A tryptophan lies along an exposed strand of our target, a SnoaL-like domain protein from Jannaschia, offering its backbone to any strand that lines up beside it. Our 65-residue minibinder does just that. The structures and binding effects discussed here are all a model's predictions, presumably sensible but never measured.

The target: MTDTDTNTAAAALRAEVAAWMGALDGGDLEGVLACCHDDIVLANAGSPTDRGLGTMRECYAPRIADFDIRSGWDEETLVVHGGTGVVVGRYAVSMTPKDGGEIREIAGRVALTCVRGADGRWRMLADVDNT

The starting binder: MLRVNVLRNPLTGRPLLWFGPLTPEIVERIREMFGPDAEPVSEIEVEDPEDVRDAAREALREAAQ

A model of the two together, with the target as the first chain:
Amino acid sequence: MTDTDTNTAAAALRAEVAAWMGALDGGDLEGVLACCHDDIVLANAGSPTDRGLGTMRECYAPRIADFDIRSGWDEETLVVHGGTGVVVGRYAVSMTPKDGGEIREIAGRVALTCVRGADGRWRMLADVDNT
Amino acid sequence: MLRVNVLRNPLTGRPLLWFGPLTPEIVERIREMFGPDAEPVSEIEVEDPEDVRDAAREALREAAQ
């Protein structure tokens, strides 16, 4: 493996993170799920650890249905090692009720462990954050 | 089509990205979450998510000239 191959893989990983945030902005639940590995692990602050695309759907479907979701992203570091990538960054999520009402906000630091599938696409396998 | 607002953060030197529209209220909340010196620079539109980072860095460079 050369540094050039690693740089190309890093660009693709960065693109997947942007695609996920864009899907949230567009209210595109299936786009959000497409960025996730079937076996994704969720360990989000304030919530029990859970797993799977079913959990992702249960988490995001009501939010997308009831809120306009916007996000901020400050990538701090990105590491690619073979078919495994780790992205660490600071995030913010703003959820504005579609029917009006008080905006809800959460911010923190997230570490995303991603794996590259046989199709060449990166998918999130672990989403671990704090606030 | 991705519509992304790019912000300058002088303390980090990295592009700060906001996926969504900006209002003065949102800018104040971004400053609370990411730092008081965050400053909006431009909105970019990109078709391909792979282009977001390069377009954001270019926007920051042009604003500094």
């Amino acid at each position: 493996m050369t540094d050039t191959d690693t740089n190309t893989a890093a660009a693709a990983l960065r693109a997947e993170v942007a695609a996920w945030m864009g899907a949230l902005d567009g209210g595109d639940l299936e786009g959000v799920l497409a960025c996730c590995h079937d076996d994704i692990v969720l360990a989000n602050a304030g919530s029990p650890t859970d797993r799977g695309l079913g959990t992702m759907r249960e988490c995001y479907a009501p939010r997308i249905a009831d809120f306009d979701i916007r996000s901020g992203w400050d990538e701090e570091t990105l590491v690619v090692h073979g078919g495994t990538g780790v992205v660490v960054g600071r995030y913010a999520v703003s959820m504005t009720p579609k029917d009006g009402g008080e905006i809800r906000e959460i911010a923190g630091r997230v570490a995303l462990t991603c794996v590259r599938g046989a199709d060449g696409r990166w998918r999130m396998l672990a989403d671990v954050d704090n606030t | 089509m991705l519509r992304v607002n790019v912000l300058r953060n002088p303390l980090t030197g990295r592009p700060l990205l906001w996926f969504g529209p900006l209002t003065p209220e949102i800018v104040e909340r971004i400053r609370e979450m990411f730092g008081p010196d965050a400053e909006p620079v431009s909105e970019i539109e990109v078709e391909d998510p792979e282009d977001v980072r390069d377009a954001a860095r270019e926007a920051l460079r042009e604003a500094a000239q």

Binder Leu17 and Phe19 make backbone hydrogen bonds with target Trp73 and Ser71, and the binder's two helices add contacts on either side. Every substitution is in the binder. We compare each mutant with the reference, the best design so far, which changes only when a mutant beats it.

Does Phe34Leu/Glu50His damage the modelled interface? Phe34 rests on target Gly72, Asp74, Arg90, Tyr91 and Ala92, and Glu50 on target Ala15.

Prediction: Yes, binding likely suffers. The model cannot place this mutant with confidence. Leucine may cover the sheet less well than a flat ring, but either substitution could be responsible.

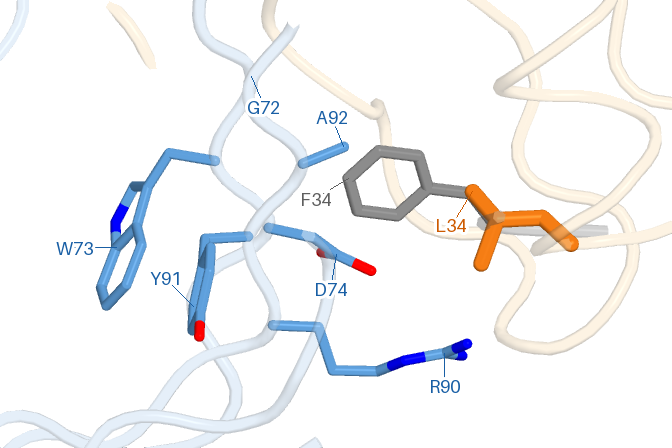
Phe34Leu, old side chain gray and new orange, with target residues including Gly72, Asp74 and Arg90 in blue. Here and below, any dashes link polar atoms that lie close in one sampled model; the description keeps to bonds found in a majority of the models.

Is Arg14Tyr expected to engage the target more strongly? Binder Arg14 forms a salt bridge with target Asp74, hydrogen-bonds to the backbone of target Glu75 and leans on target Glu76.

Prediction: No, less strongly. No reliable pose emerges. Those three neighbors are all acidic, and neutral tyrosine presumably cannot replace a positive charge among them.

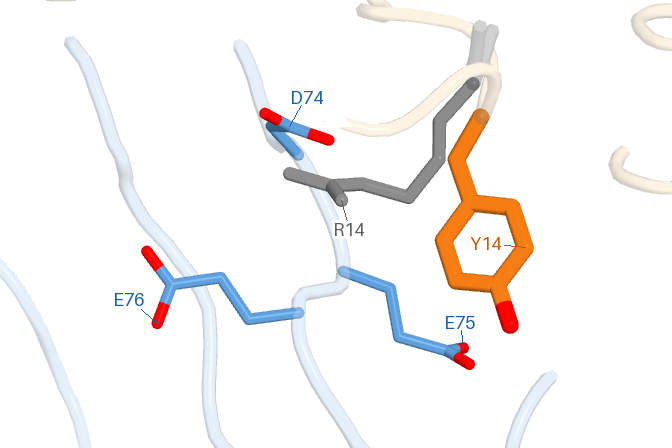
Arg14Tyr beside target Asp74, Glu75 and Glu76.

Does Arg53Trp enhance predicted affinity? Arg53, on the second helix, lies against the target's own Arg14, positive beside positive.

Prediction: Yes, greatly. Trp53 packs against target Arg14 and Trp73 and hydrogen-bonds to that arginine's backbone. Trading repulsion for a broad ring probably outweighs the contacts lost, including binder Arg14's salt bridge with target Asp74. This mutant becomes the reference.

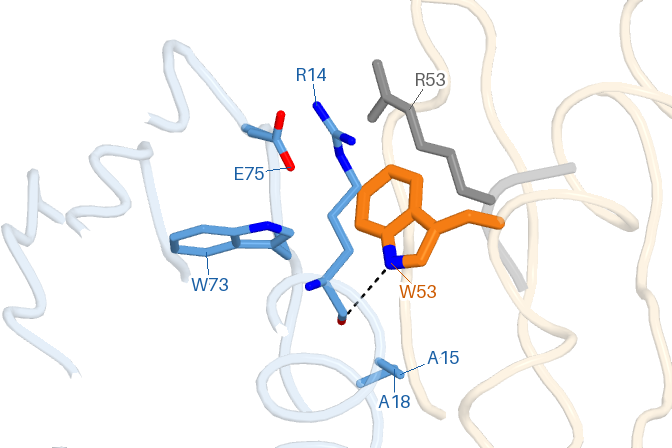
Arg53Trp with target Arg14, Ala18 and Trp73.

Should we expect a boost from Glu50Arg? In our reference, Glu50 only grazes target Ala15.

Prediction: No, expect little change. Arg50 packs on target Ala15 and pairs with target Glu16, but also approaches target Arg121, so attraction and repulsion may cancel. We keep the reference.

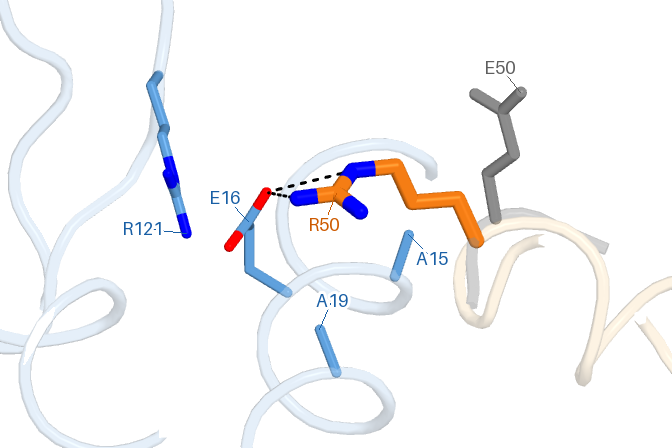
Glu50Arg with target Ala15, Glu16 and Arg121.

Does Pro21Trp harm the computed interface? Pro21 sits in the loop after the pairing strand, against target Arg70.

Prediction: Yes, binding likely suffers badly. Despite its size, tryptophan hardly reaches target Arg70. Proline's compact ring may both fit this spot and hold the loop in shape.

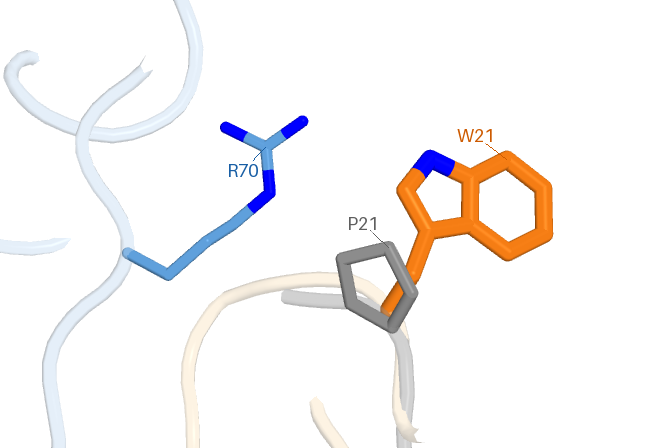
Pro21Trp beside target Arg70.

Will Phe19Tyr tighten the modelled grip? Besides its backbone bond, Phe19 nestles against Ala18, Met21 and Gly22 of a target helix.

Prediction: No, it loosens greatly. Tyr19 keeps those contacts, yet binder Trp53 loses its hydrogen bond and its packing on target Trp73. Perhaps the added hydroxyl suits this nonpolar patch poorly and shifts the binder.

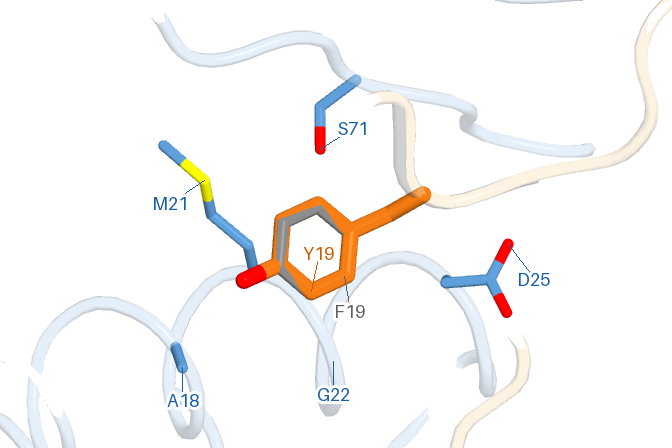
Phe19Tyr with target Ala18, Met21, Gly22 and Ser71.

Does Phe19Glu/Gly20Ser show higher computed affinity than the reference? Phe19 covers that same patch, while Gly20 brushes target Asp25 and Arg70.

Prediction: No, far lower. The model finds no convincing arrangement. Burying a carboxylate on a nonpolar surface should be costly, though this pair cannot separate that from the serine's effect.

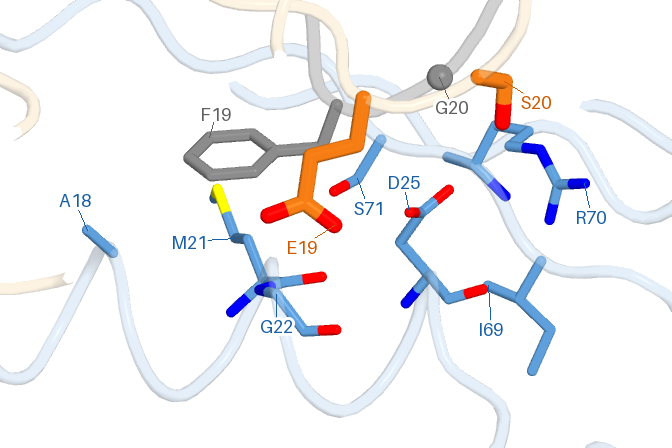
Phe19Glu/Gly20Ser laid onto the reference's pose, near target Ala18, Met21, Asp25 and Arg70.

Should we expect Glu50Asp to boost binding? Glu50, remember, makes only glancing contact with target Ala15.

Prediction: No, expect a decline. Asp50 touches just as lightly, and binder Pro49 slips off target Ala18. The contacts explain little here, though aspartate is generally less comfortable in a helix.

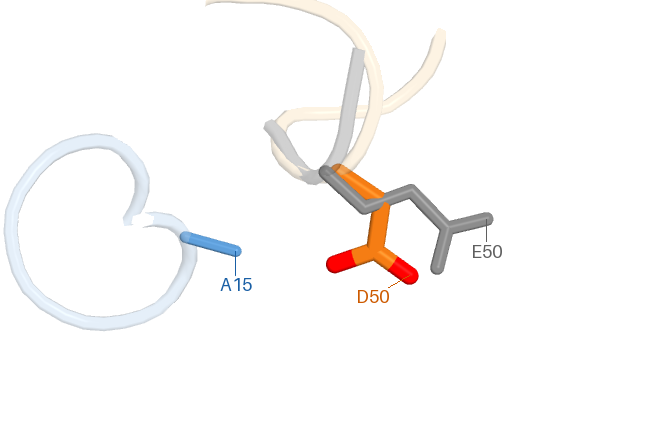
Glu50Asp near target Ala15.

Does Leu7Phe/Glu50Arg damage the predicted interface? Leu7, on the first strand, has no lasting contact with the target, and Glu50 skims target Ala15.

Prediction: No, binding likely holds about level. Phe7 makes no stable contact either. Arg50 again lies between target Glu16 and Arg121, packing on target Ala15 and Ala19, while some packing elsewhere disappears. Gains and losses seem to balance, and the reference stands.

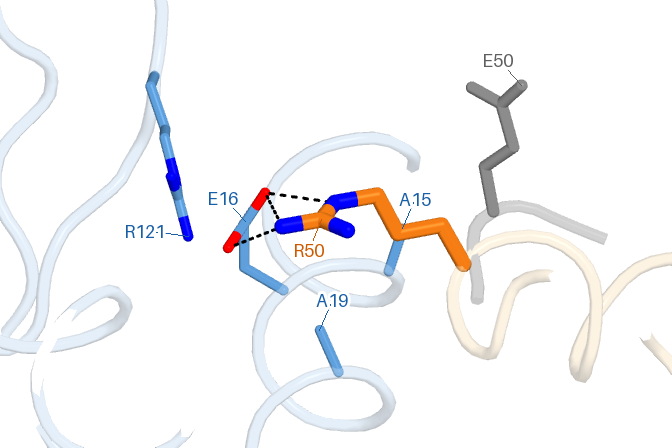
Glu50Arg amid target Ala15, Glu16, Ala19 and Arg121.

Is Gly20Ser alone expected to engage the target more strongly? Gly20 begins the loop, just within reach of target Asp25 and Arg70.

Prediction: No, far less strongly. The binder's placement becomes uncertain. This turn may need glycine's unusual backbone angles, or may have little room for a side chain.

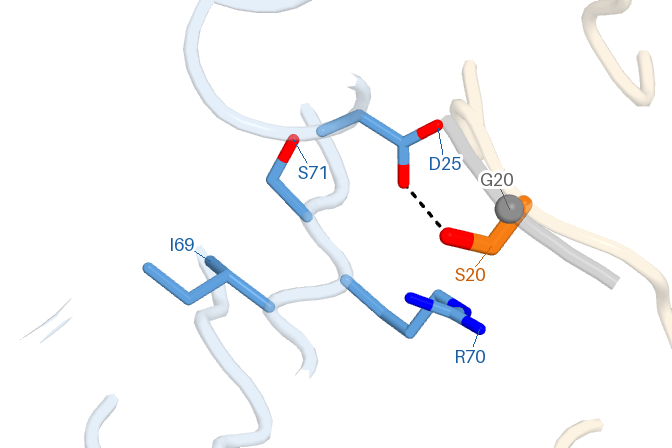
Gly20Ser with target Asp25, Ile69, Arg70 and Ser71.

Does Ala38Leu/Arg57Glu raise predicted affinity? Neither Ala38, in a loop, nor Arg57, on the second helix, holds a steady contact with the target.

Prediction: Yes, it is enhanced. The new residues make no steady contact either, and binder Asn9 loses a hydrogen bond to target Asp74, so the contacts offer no explanation. Glu57 might suit nearby target Arg14, or Leu38 might steady the fold. Both enter the reference.

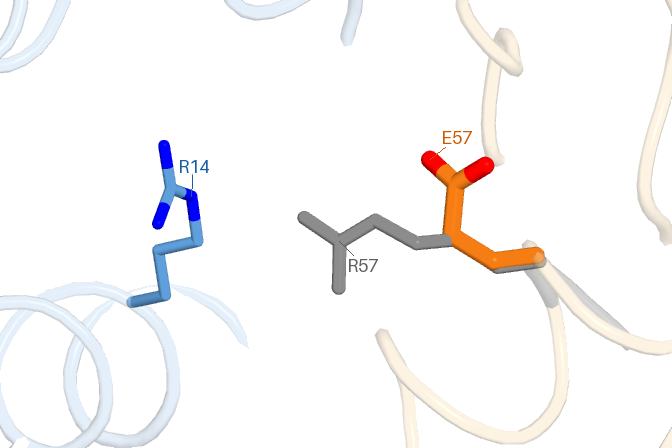
Arg57Glu near target Arg14.

Should we expect a boost from Leu16Arg/Pro49Leu? Leu16 lies against target Asp74, and Pro49, at the start of the second helix, against target Ala18 and Ala19.

Prediction: No, expect a steep decline. Arginine beside aspartate sounds attractive, yet no trustworthy pose results. Either substitution might disturb close packing or the binder's own fold.

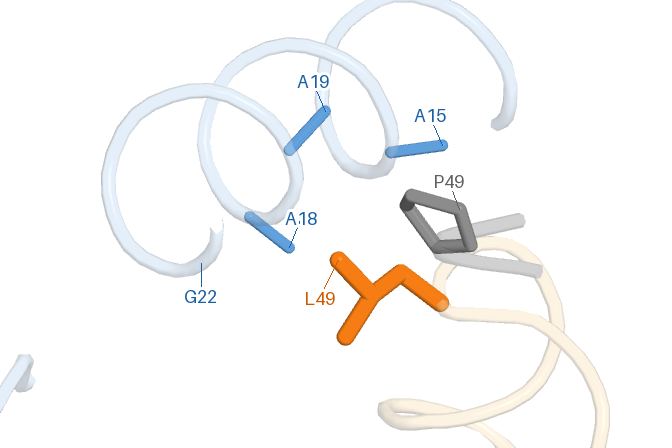
Pro49Leu with target Ala15, Ala18, Ala19 and Gly22.

Does Asn9Gln harm the modelled interface? Asn9, on the first strand, now scarcely meets target Asp74.

Prediction: No, it likely benefits binding. Gln9 hydrogen-bonds to both Asp74 and Arg90 of the target. An amide can donate and accept, and one extra methylene apparently brings both partners within reach. We carry Gln9 forward.

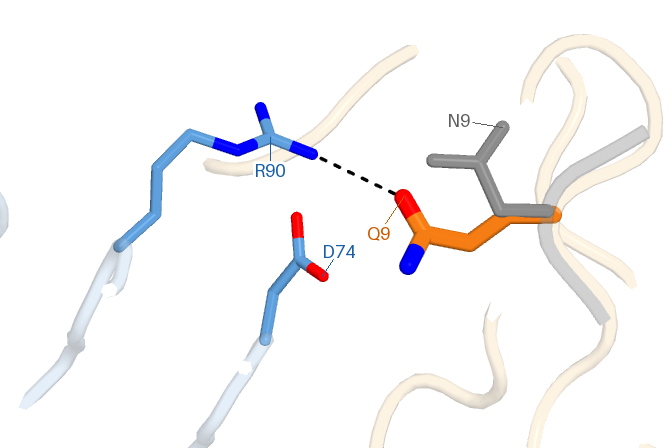
Asn9Gln with target Asp74 and Arg90.

Will Arg14Phe strengthen the computed engagement? In this reference, binder Arg14 again bridges to target Asp74, bonds to the target's Glu75 backbone and packs on its Glu76, though target Arg90 is close.

Prediction: No, it weakens greatly. Phe14 merely rests on target Glu75, and binder Gln9 loses its bond to target Arg90. As with tyrosine, a ring seems a poor exchange for charge and hydrogen bonds.

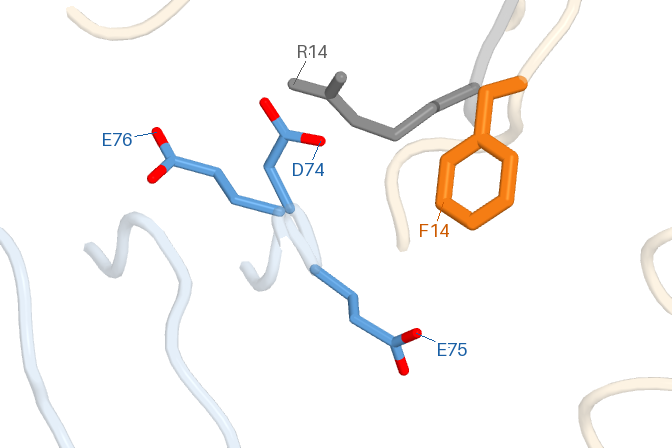
Arg14Phe against target Asp74, Glu75 and Glu76.

Does Ile44Val/Glu50Arg enhance predicted affinity? Ile44, on the third strand, has no regular target partner, and Glu50 still just brushes target Ala15.

Prediction: Yes, it is enhanced. Arg50 makes its familiar contacts, including the salt bridge to target Glu16, and Val44 makes no steady ones. New salt bridges join binder Arg14 to target Glu76 and binder Glu57 to target Arg14, although Trp53 leaves target Trp73. Arg50 brought no clear gain before, so the valine, the changed background or their combination may matter. Both substitutions join the reference.

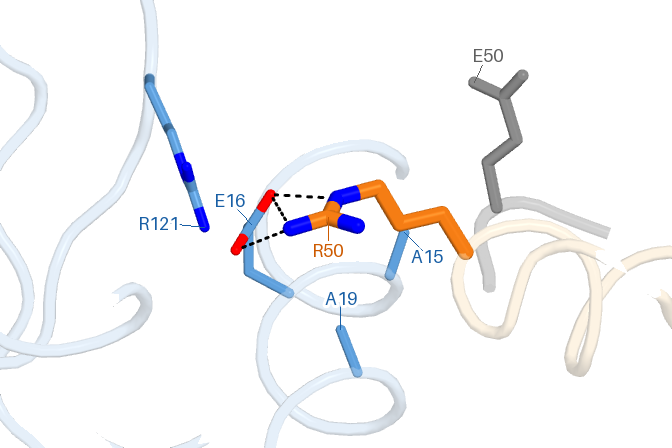
Glu50Arg facing target Ala15, Glu16, Ala19 and Arg121.

Should we expect Leu16Asn to boost binding? Leu16, on the pairing strand, now only skims target Trp73 and Asp74.

Prediction: No, expect a large decline. Asn16 packs on target Asp74, but the links from binder Gln9 to target Arg90 and binder Arg14 to target Glu76 vanish. Leucine may support the strand that positions this polar network.

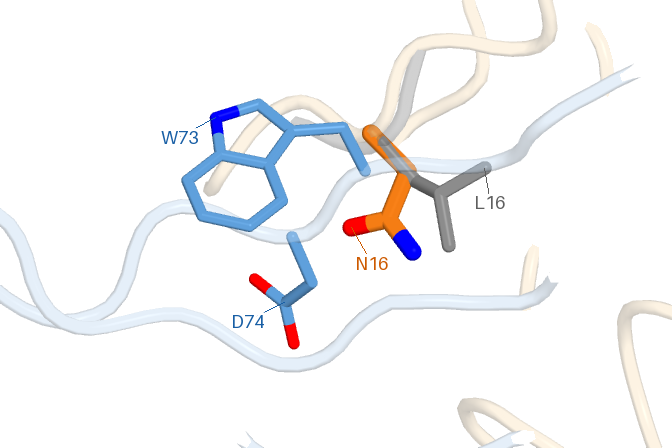
Leu16Asn with target Trp73 and Asp74.

Does Gly20Pro damage the predicted interface? Gly20 remains in light contact with target Asp25 and Arg70.

Prediction: Yes, binding likely suffers severely. Pro20 only grazes target Arg70, and amid reshuffled contacts binder Phe19 leaves target Ala18. Proline restricts the backbone, which fits the idea that this turn needs glycine's freedom.

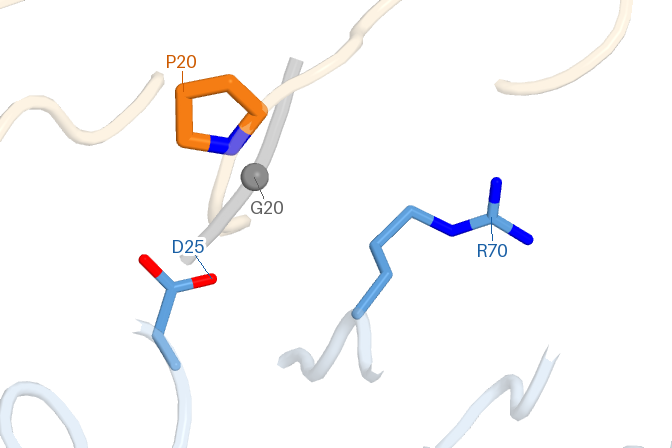
Gly20Pro near target Asp25 and Arg70.

Is Gly20Ser/Trp53Arg expected to engage the target more strongly? Gly20 sits by target Asp25 and Arg70, and Trp53 packs on target Arg14.

Prediction: No, much less strongly. Ser20 hydrogen-bonds to target Asp25 and packs on target Arg70, which binder Pro21 abandons. Arg53 pairs with target Glu75 but again crowds the positive target Arg14. Serine here and arginine there each fared poorly before, so both probably contribute despite their new bonds.

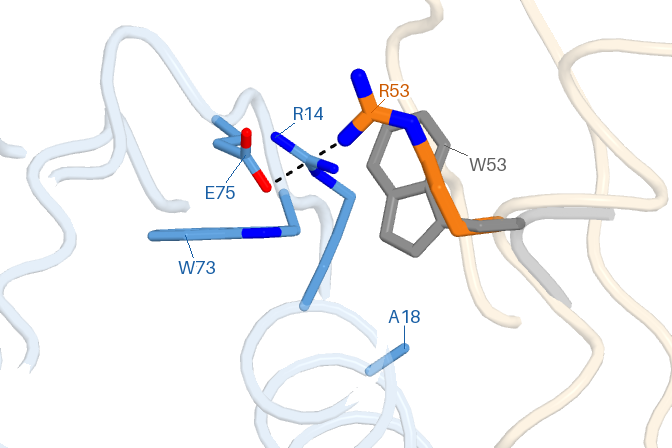
Trp53Arg with target Arg14, Trp73 and Glu75.

Does Arg14Val improve on the reference's computed affinity? Binder Arg14 now forms salt bridges with both Asp74 and Glu76 of the target.

Prediction: No, it is greatly diminished. Val14 barely reaches target Glu75, both bridges go, and binder Gln9 and Glu57 lose their links to target Arg90 and Arg14. Valine suits a strand, but this position seems to need length and positive charge.

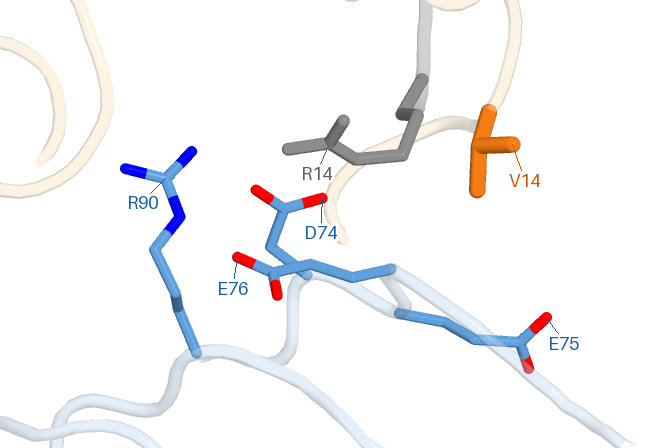
Arg14Val with target Asp74, Glu75, Glu76 and Arg90.

Our best design therefore carries Asn9Gln/Ala38Leu/Ile44Val/Glu50Arg/Arg53Trp/Arg57Glu. It has a confidently modelled interface and is predicted to bind far better than the start.

Its sequence: MLRVNVLRQPLTGRPLLWFGPLTPEIVERIREMFGPDLEPVSEVEVEDPRDVWDAAEEALREAAQ

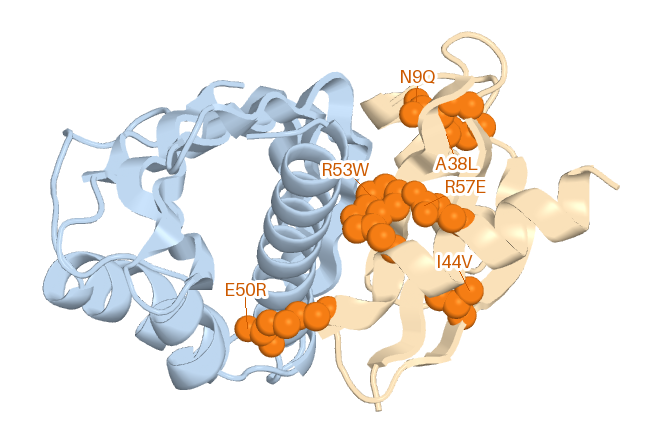
The final complex, target pale blue and binder pale orange, with side chains that differ from the start as orange spheres.

So what does this target want? The predictions favor a binder strand paired with target Ser71 and Trp73, carrying phenylalanine at 19 for the nonpolar helix patch and followed by glycine and proline at 20 and 21. They favor arginine at binder position 14 for target Asp74 and Glu76, glutamine at 9 to span target Asp74 and Arg90, and tryptophan at 53 against target Arg14. Leucine at 16 appears to matter despite its light contact.

The case is less certain for binder Phe34 on the target's sheet and Pro49 on its helix, each replaced only in a pair. Binder Arg50 and Glu57 find oppositely charged partners, but like Leu38 and Val44 they come with a predicted gain only in combination.

In the binder, the predictions argue against neutral replacements at 14, asparagine at 16, a hydroxyl on the ring at 19, serine or proline at 20, tryptophan at 21, aspartate at 50, and a positive charge at 53 pressed against the target's arginine.